Mutating a minibinder against the Thermofilum Roadblock/LAMTOR2 domain protein

The target is the Roadblock/LAMTOR2 domain-containing protein from Thermofilum.

Target sequence: MLLSAAGNKARVVVMETALKAVLSRARGFKALAVVRGKKPYVAGELDEGVLYKVDELFAFITSTFKQLKGGSVRVILAEYEGRGLVFVKLGFESYMVALYTDLPLGAAYYEARRMAREIAPLLGVI

Starting binder, the first parent: QEEELLKFFRQVHKYFKKLFKDIYGVEDPEEEPEKLSPPGPNEYSYVANGLTIYFEVDPDDLELAQ

Co-folded model of the target and the binder:
């Protein structure tokens, strides 16, 4: 139990340090989170209540869209006046979500996909 | 089929409106969606009240047999 708790803290620190580095290289993004098996890792300005709602929304979207025969969702982007949110599926039970401000939609999409490519390998290390 | 998909995007839009209120402090007047576009077989775009929702999907084999 104690070793498990200490190991979990170490994994959180390692992942969040890496996310912070990725976020620092991403112009226009204010927050970045990875959720793996319902475990969140966060860098930047993203509070837990918001992340909980984001997770609920993603679960609703992916489940319902599949039931409608729309396919498997890979990317979701929502944007209002240069501010937005991008989901990128990373694997079976993992995804990235990023919050951006003051970017055109296409730029936000491209940069979010780039960040996801940098993050996906990290899921295998921790 | 198309009616159900439009209802789905309206629900997603309402969720994102609430979420953007929490994240960015924005609030839109409630107006119904004006445009749902499938720009390609693996993409959907829905816009209402200035809020754009874009999906990129992997098509299931035969699921859309349309």
């Amino acid at each position: 139990m104690l070793l498990s708790a200490a190991g979990n803290k170490a994994r959180v620190v390692v992942m969040e340090t890496a996310l912070k580095a990725v976020l620092s290289r991403a112009r226009g993004f204010k927050a970045l989170a990875v959720v793996r098996g319902k475990k969140p890792y966060v860098a930047g300005e993203l509070d837990e209540g918001v992340l909980y709602k984001v997770d609920e929304l993603f679960a609703f979207i992916t489940s319902t869209f599949k039931q409608l025969k729309g396919g498997s969702v890979r990317v979701i982007l929502a944007e209002y006046e240069g501010r937005g949110l991008v989901f990128v599926k990373l694997g079976f039970e993992s995804y990235m979500v990023a919050l951006y401000t003051d970017l055109p939609l296409g730029a936000a999409y491209y940069e979010a996909r780039r960040m996801a490519r940098e993050i996906a390998p990290l899921l295998g290390v921790i | 089929q198309e009616e159900e998909l439009l209802k789905f995007f309206r629900q997603v839009h309402k969720y994102f409106k609430k979420l953007f209120k929490d994240i960015y402090g924005v609030e839109d007047p409630e107006e119904e969606p004006e445009k749902l576009s499938p720009p390609g077989p693996n993409e959907y775009s829905y816009v209402a009240n200035g809020l754009t929702i874009y999906f990129e999907v992997d098509p299931d084999d035969l699921e859309l047999a349309q």

All structures and binding changes described here are a computational model's predictions; none has been measured.

Trial 1 introduces Leu5Val + Phe8Tyr + Glu56Ser + Glu63Met into the binder. On helix 1, Leu5 touches the target's Phe65, and Phe8 fills a nonpolar patch from Phe60 to Leu68. On strand 3, Glu56 hydrogen-bonds to the target's Tyr109 and forms a salt bridge with Arg113. Glu63, in the C-terminal loop, rests on Lys69. Together the mutations are predicted to be very harmful, so the parent stays. Tyr8 keeps its patch, but Val5 loses Phe65 and Ser56 keeps only its backbone pairing and Val75. The smaller side chains at 5 and 56 probably leave contacts unfilled, though the trial cannot separate the four.

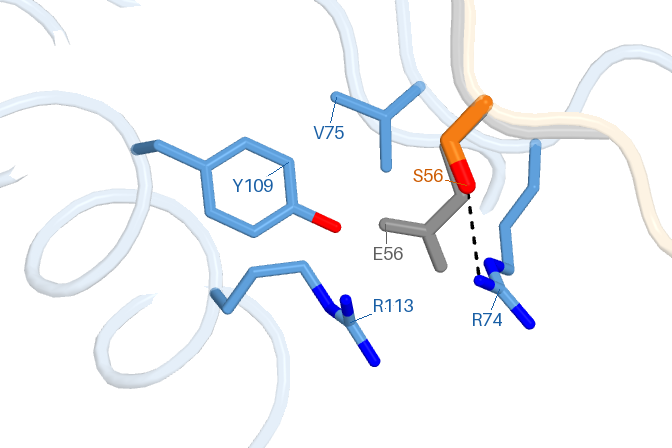
Close-up of Glu56Ser, with the old side chain in gray, the new one in orange and the target's Arg74, Val75, Tyr109 and Arg113 in blue. These views use one predicted model apiece and draw its polar contacts as dashes; the text goes by what most predictions agree on, which may be fewer bonds.

Trial 2 combines Gln11Arg + Tyr15Glu + Phe16Leu + Ile53Phe. On helix 1, Gln11 touches the target's Phe60, Tyr15 covers Leu57 and Phe60, and Phe16 reaches Leu57, Ile76 and Ala78. Ile53, on strand 3, only grazes the target. Predicted affinity decreases sharply, and the parent is kept. Phe53 gains Ile61 and Ile76, but Glu15 loses Phe60 and Leu16 loses Ile76. A short, negatively charged Glu is probably a poor match for the nonpolar surface near Leu57.

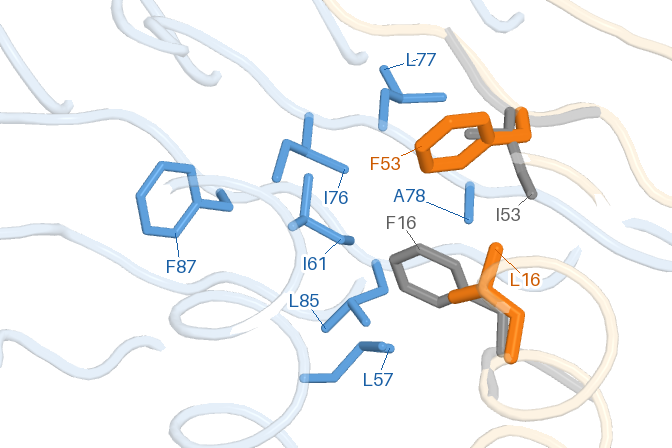
Close-up of Phe16Leu and Ile53Phe with the target's Leu57, Ile61, Ile76, Leu77, Ala78, Leu85 and Phe87.

Trial 3 makes Phe8Tyr + Gln11Tyr + Phe16Tyr + Phe20Tyr, all on helix 1. The three Phe residues bury their rings against the target, with Phe20 lying over Ala78, Glu79, Tyr80 and Gly84, while Gln11 touches Phe60. The combination is predicted to bind far worse, leaving the parent in place. The model finds no placement it can trust, so there are no new contacts to interpret. Added hydroxyls on a largely nonpolar helix face may be part of the cause.

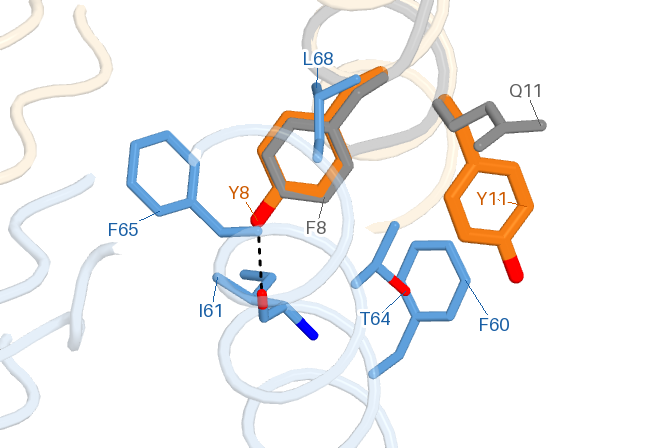
Close-up of Phe8Tyr and Gln11Tyr with the target's Phe60, Ile61, Thr64, Phe65 and Leu68.

Trial 4 tests Phe16Ile + Leu51Phe + Glu56Val + Asp58Tyr. Phe16 and Glu56 have the contacts already described; Leu51, on strand 3, touches the target's Tyr80, and Asp58, in the loop after it, forms a salt bridge with Arg74. The set is predicted to be harmless, with no real change, so the parent stands. Ile16 gives up Ile76, Phe51 keeps Tyr80, and both salt bridges vanish. Val56 still touches Val75 and Tyr109, and Tyr58 still touches Arg74, so nonpolar contact may make up for the lost charge pairs.

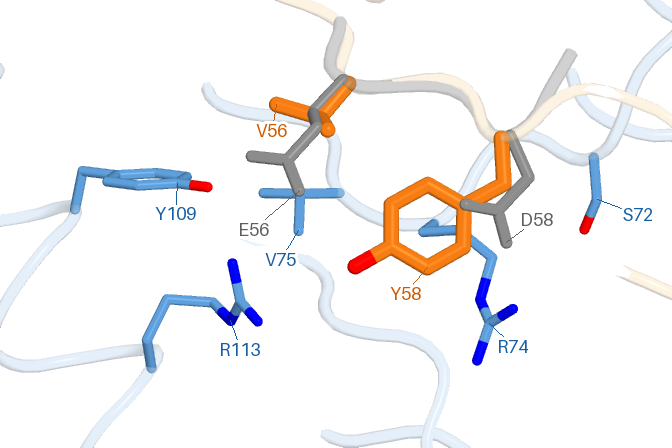
Close-up of Glu56Val and Asp58Tyr with the target's Ser72, Arg74, Val75, Tyr109 and Arg113.

Trial 5 brings in Tyr24Arg + Tyr54Gln + Val57Ala + Asp58Ser. Near the end of helix 1, Tyr24 touches the target's Lys30, Arg83, Gly84 and Thr101 and hydrogen-bonds to the backbone of Gly84 and Tyr100. On strand 3, Tyr54 lies on Leu77 and Tyr109, and Val57 on Phe65. Asp58 pairs with Arg74. The predicted effect is negative, and the parent is retained. Arg24 touches only Arg83, and the repulsion between their positive charges is a likely cost. Gln54 shifts to Leu105, Ala57 keeps Phe65, and Ser58 loses the salt bridge.

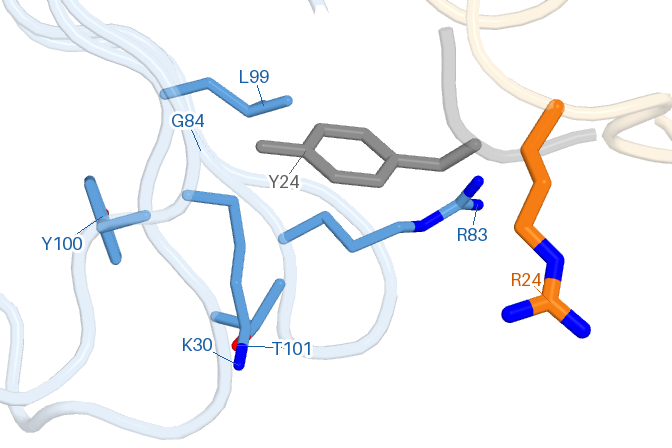
Close-up of Tyr24Arg with the target's Lys30, Arg83, Gly84, Leu99, Tyr100 and Thr101.

Trial 6 pairs Phe20Met + Tyr24Asp, replacing two neighboring aromatics on helix 1 whose contacts run from the target's Ala78 to Thr101. The pair is predicted to diminish binding, and the parent is unchanged. Met20 holds Arg83 and Gly84 but leaves Ala78, Glu79 and Tyr80. Asp24 gains a salt bridge with Lys30 and loses everything else Tyr24 touched. One charge pair probably cannot replace the broad contact of the rings.

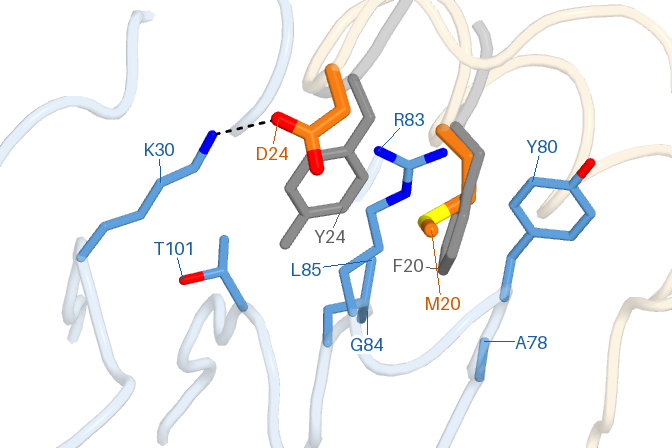
Close-up of Phe20Met and Tyr24Asp with the target's Lys30, Ala78, Tyr80, Arg83, Gly84, Leu85 and Thr101.

Trial 7 makes Asp28Lys + Pro29Leu in the loop after helix 1, where neither old residue has a lasting contact with the target. The change is predicted to boost binding, and both mutations are carried forward into a new parent. Leu29 now lies against the target's Tyr80, while Lys28 only comes near it. Nonpolar contact between Leu29 and the Tyr80 ring is a plausible source of the gain.

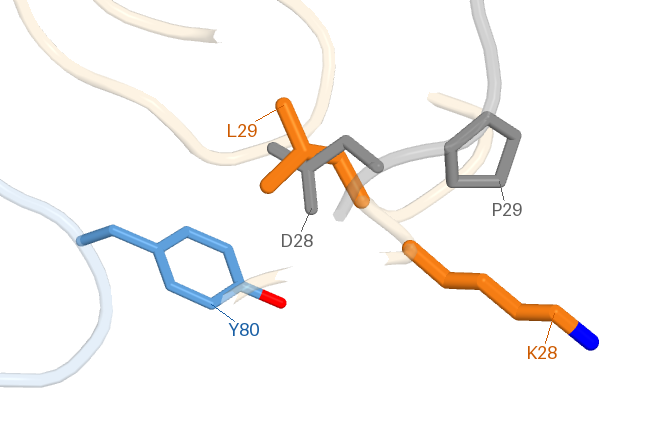
Close-up of Pro29Leu and Asp28Lys beside the target's Tyr80, with the old binder laid onto the new pose.

Trial 8 applies Lys21His + Lys28Asp to that parent. Lys21, on helix 1, makes no lasting contact, and Lys28 is only close to the target's Tyr80. Predicted affinity stays about the same, so the parent remains. Neither new residue touches the target. Since Asp28 restores the starting residue without a clear loss, Leu29 probably accounts for more of the previous gain than Lys28 does.

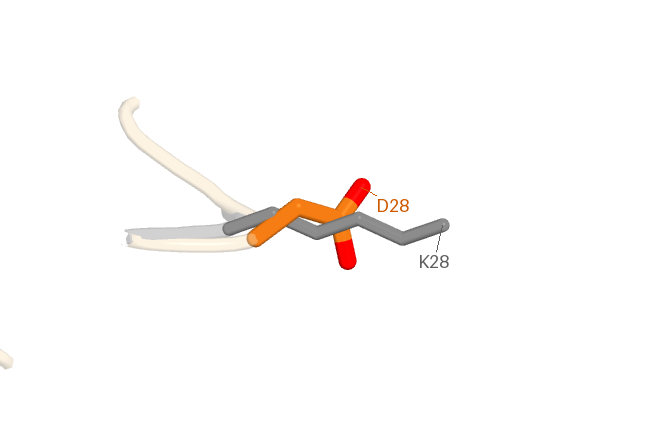
Close-up of Lys28Asp, with no target residue near enough to be drawn.

Trial 9 joins Leu19Asn + Val26Trp + Gly50Ser + Glu56Tyr. Leu19, on helix 1, touches the target's Val54; Val26, in the following loop, touches Tyr80; Gly50, in the loop before strand 3, sits near Glu79 and Tyr80. In this parent Glu56 pairs with both Arg74 and Arg113. The mutations are predicted to be severely harmful, and the parent holds. Asn19 hydrogen-bonds to Lys53 instead of covering Val54, Trp26 and Ser50 both touch Tyr80, and Tyr56 loses the salt bridges. The whole pose shifts, perhaps because polar Asn suits the nonpolar site at 19 poorly.

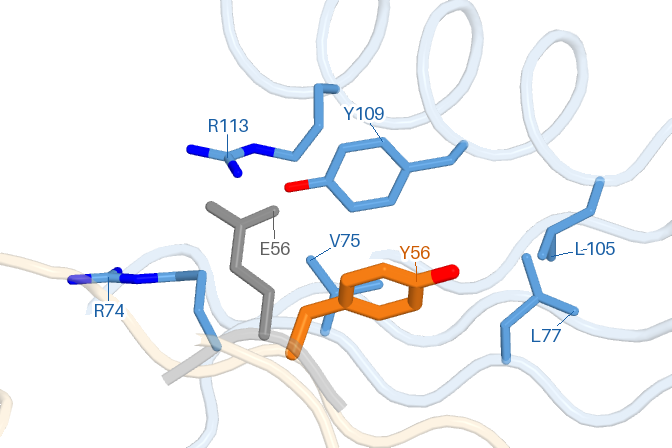
Close-up of Glu56Tyr with the target's Arg74, Val75, Leu77, Leu105, Tyr109 and Arg113.

Trial 10 tries Leu19Phe + Asn49Ala + Asp60Ser + Glu63Lys. Leu19 covers the target's Val54, Asn49 sits close to Tyr80, Asp60 forms a salt bridge with Lys66, and Glu63 touches nothing steadily. The variant is predicted to bind worse, so the parent continues. Phe19 spreads over Lys53, Val54 and Leu57, but Phe16 loses Phe87 and Phe20 loses Leu85. The larger ring may be crowding its neighbors; the lost Asp60 salt bridge could also matter.

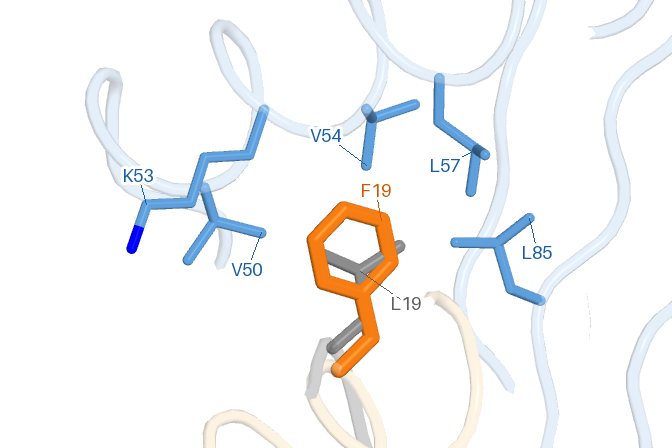
Close-up of Leu19Phe with the target's Val50, Lys53, Val54, Leu57 and Leu85.

Trial 11 combines Phe20Val + Tyr24Asp on helix 1. In this parent Phe20 also reaches the target's Arg83 and Leu85, and Tyr24 keeps its earlier contacts. Predicted affinity decreases by a large margin, and the parent is not replaced. Val20 is left with only a marginal approach to Tyr80, while Asp24 forms salt bridges with Lys30 and Arg83. Val is probably too small to fill the space of the Phe ring.

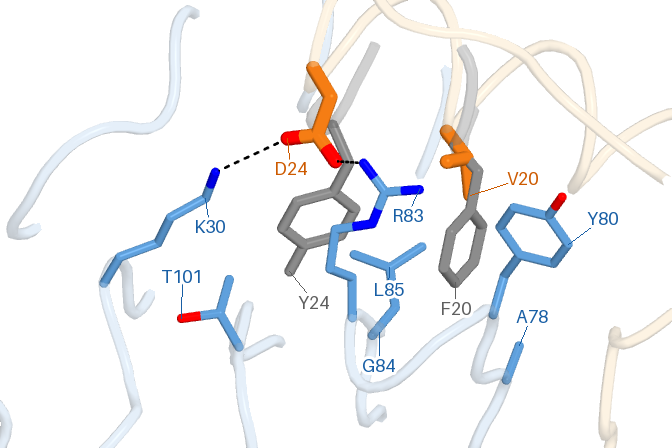
Close-up of Tyr24Asp and Phe20Val with the target's Lys30, Ala78, Tyr80, Arg83, Gly84, Leu85 and Thr101.

Trial 12 introduces Tyr15Arg + Glu30Lys + Leu51Ile + Val57Ile. Tyr15 covers the target's Leu57 and Phe60; Glu30, in the loop after helix 1, faces the like charge of Glu81; Leu51 touches Glu79; Val57 touches Phe65 and Val73. The set is predicted to be helpful, and all four mutations join the parent. Arg15 keeps Leu57, Ile51 touches Tyr80, and Ile57 touches Phe65 and Gly71. Lys30 forms a salt bridge with Glu81, so turning repulsion into attraction may help, though no variant isolates it.

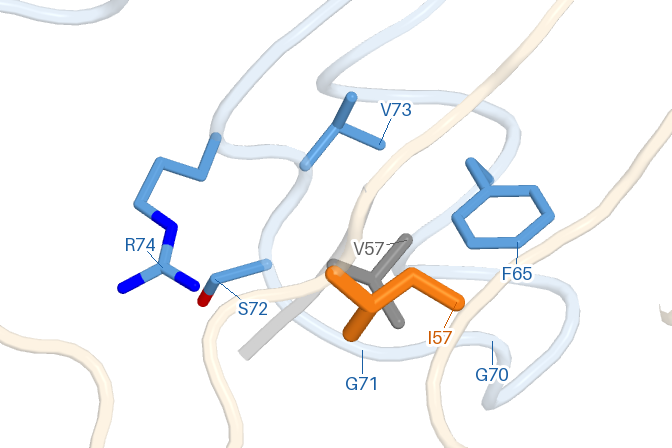
Close-up of Val57Ile with the target's Phe65, Gly70, Gly71, Ser72, Val73 and Arg74.

Trial 13 tests Val12Gln + Phe20Ser + Leu29Phe + Ala65Ile. Val12, on helix 1, touches the target's Phe60 and Ile61; Phe20 has its broad contact from Ala78 to Leu85; Leu29 lies on Tyr80; Ala65, near the C-terminus, is free. The predicted effect is negative, and the parent stays. Gln12 and Phe29 keep their contacts, and Ile65 adds none. Ser20 loses all of Phe20's, so a small polar residue there is the likeliest cost.

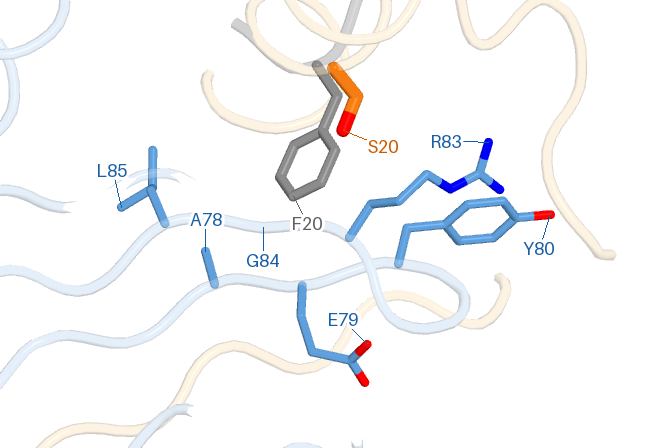
Close-up of Phe20Ser with the target's Ala78, Glu79, Tyr80, Arg83, Gly84 and Leu85.

Trial 14 makes Phe9Met + Leu19Phe + Lys28Leu + Ala65Asn. Phe9 is near the target's Phe65, Leu19 covers Val54, Lys28 approaches Tyr80, and Ala65 is free. This version is predicted to bind worse, and the parent is kept. Phe19 touches Val54 and Leu85, and Leu28 settles on Tyr80, but Phe20 and Ile23 both lose Leu85. As before, the bulk of Phe19 may be displacing its neighbors.

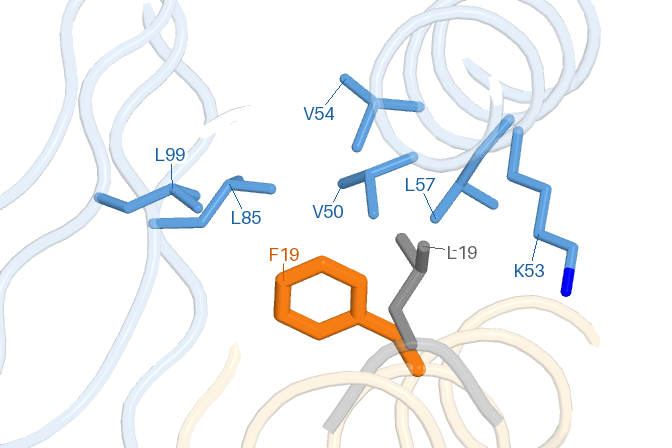
Close-up of Leu19Phe with the target's Val50, Lys53, Val54, Leu57, Leu85 and Leu99.

Trial 15 applies Arg15Phe + Tyr54Phe + Phe55Leu + Asp58Asn. Arg15 touches the target's Leu57, Tyr54 lies on Leu77 and Tyr109, Phe55 fills a pocket of Ile61, Phe65, Val73 and Ile76, and Asp58 touches Ser72. The predicted effect is neutral, so the parent remains. Phe15 adds Phe60, Phe54 keeps both partners, Leu55 loses only Val73, and Asn58 touches Arg74. The Tyr54 hydroxyl seems dispensable, since the nonpolar contact survives without it.

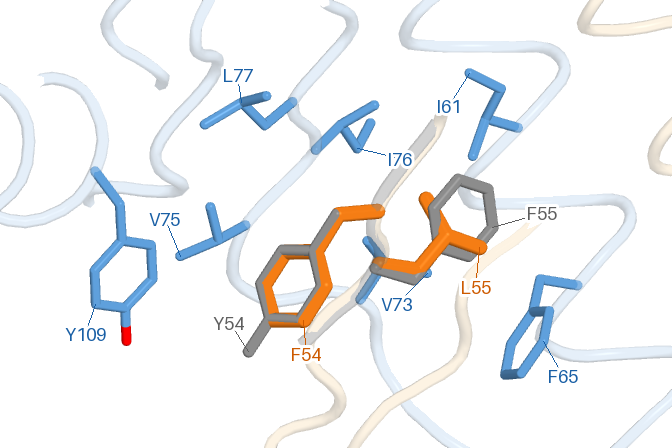
Close-up of Phe55Leu and Tyr54Phe with the target's Ile61, Phe65, Val73, Val75, Ile76, Leu77 and Tyr109.

Trial 16 combines Val12Pro + Val26Ala + Phe55Leu + Glu63Arg. Val12 touches the target's Phe60 and Ile61, Val26 touches Tyr80, Phe55 fills its pocket, and Glu63 is free. Together they are predicted to diminish binding, and the parent is unaltered. Pro12 loses Phe60, Ala26 loses Tyr80, Leu55 again loses Val73, and Arg63 finds no partner. Proline tends to disrupt helices, so Pro12 is a reasonable suspect.

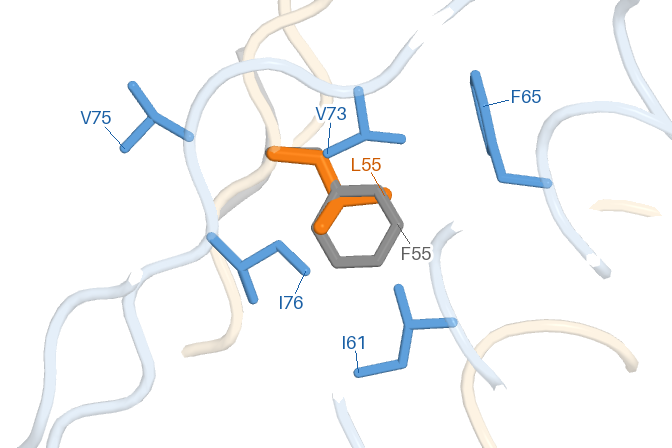
Close-up of Phe55Leu with the target's Ile61, Phe65, Val73, Val75 and Ile76.

Trial 17 makes Glu4Phe + Tyr54Lys + Glu56Phe + Ala65Thr. Glu4, at the start of helix 1, is only near the target's Leu68; Tyr54 covers Leu77 and Tyr109; Glu56 pairs with Arg74 and Arg113; Ala65 is free. The set is predicted to be harmless, with no gain to carry forward. Lys54 touches Leu105 instead. Phe56 loses the charge pairs but still covers Val75 and Tyr109, which may compensate.

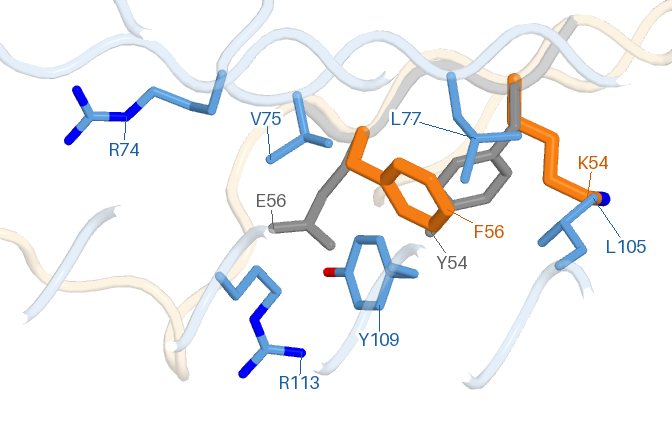
Close-up of Glu56Phe and Tyr54Lys with the target's Arg74, Val75, Leu77, Leu105, Tyr109 and Arg113.

Trial 18 introduces Arg15Lys + Tyr54Leu + Glu63Lys + Leu64Lys. Arg15 touches the target's Leu57, Tyr54 covers Leu77 and Tyr109, and residues 63 and 64 are free. Predicted affinity barely moves, and the parent stands. Lys15 touches Leu57 and Phe60, Leu54 moves to Leu105, and the other two lysines touch nothing. The backbone pairing of residue 54 with Leu77 persists, which may explain the tolerance.

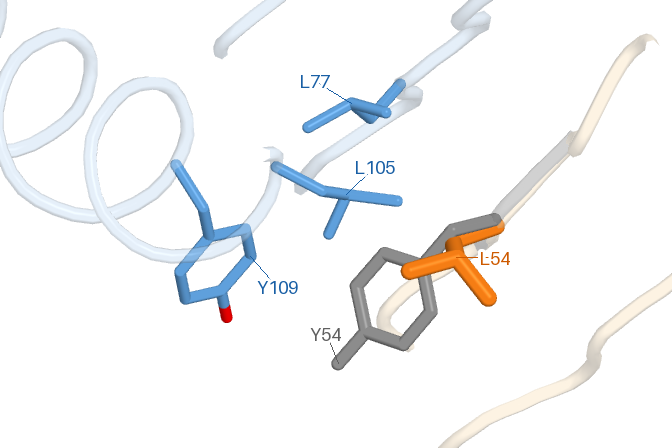
Close-up of Tyr54Leu with the target's Leu77, Leu105 and Tyr109.

The best design overall is therefore the parent from trial 12, which is predicted to bind better than the start and carries Tyr15Arg + Asp28Lys + Pro29Leu + Glu30Lys + Leu51Ile + Val57Ile.

Final binder sequence: QEEELLKFFRQVHKRFKKLFKDIYGVEKLKEEPEKLSPPGPNEYSYVANGITIYFEIDPDDLELAQ

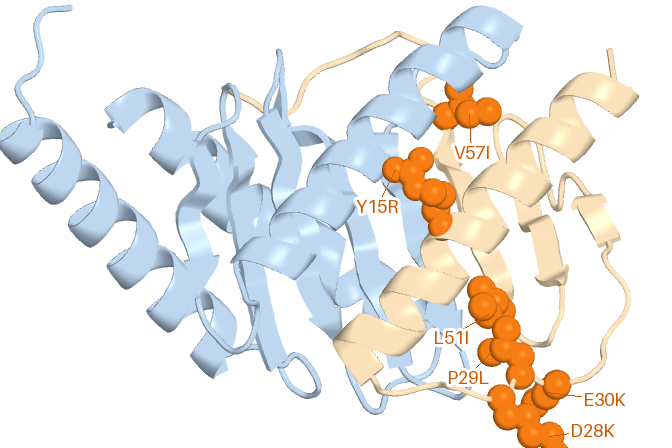
The whole final complex, with the target in pale blue, the binder in pale orange and the side chains that differ from the start as orange spheres.

The predictions favor a binder that lays a nonpolar helix face and a pairing strand on this target. On the helix, Phe8, Phe16 and Phe20 cover the surface from the target's Leu57 to Leu85. Every set that changed Phe8 or Phe20 lost, though never with either changed alone; Phe16 tolerated Ile in one set. Leu suits position 19, where sets with Asn or Phe lost, and Tyr suits position 24, where sets with Arg or Asp lost. Position 15 accepts Arg, Lys or Phe, but the set with Glu did poorly.

In the loop after the helix, a nonpolar residue at 29 suits the target's Tyr80, and a positive one at 30 suits Glu81, though that benefit is not isolated. On the strand, backbone pairing with the target's Arg74, Val75, Leu77 and Glu79 persists through the changes. Position 54 is permissive, and 56 did well with Glu, Val or Phe but was in losing sets with Ser or Tyr. Residues 63 to 65 mostly lie free of the target and offer little to gain. What to avoid is small or polar replacements for the buried rings, extra bulk at 19, proline within the helix, and positive charge beside Arg83.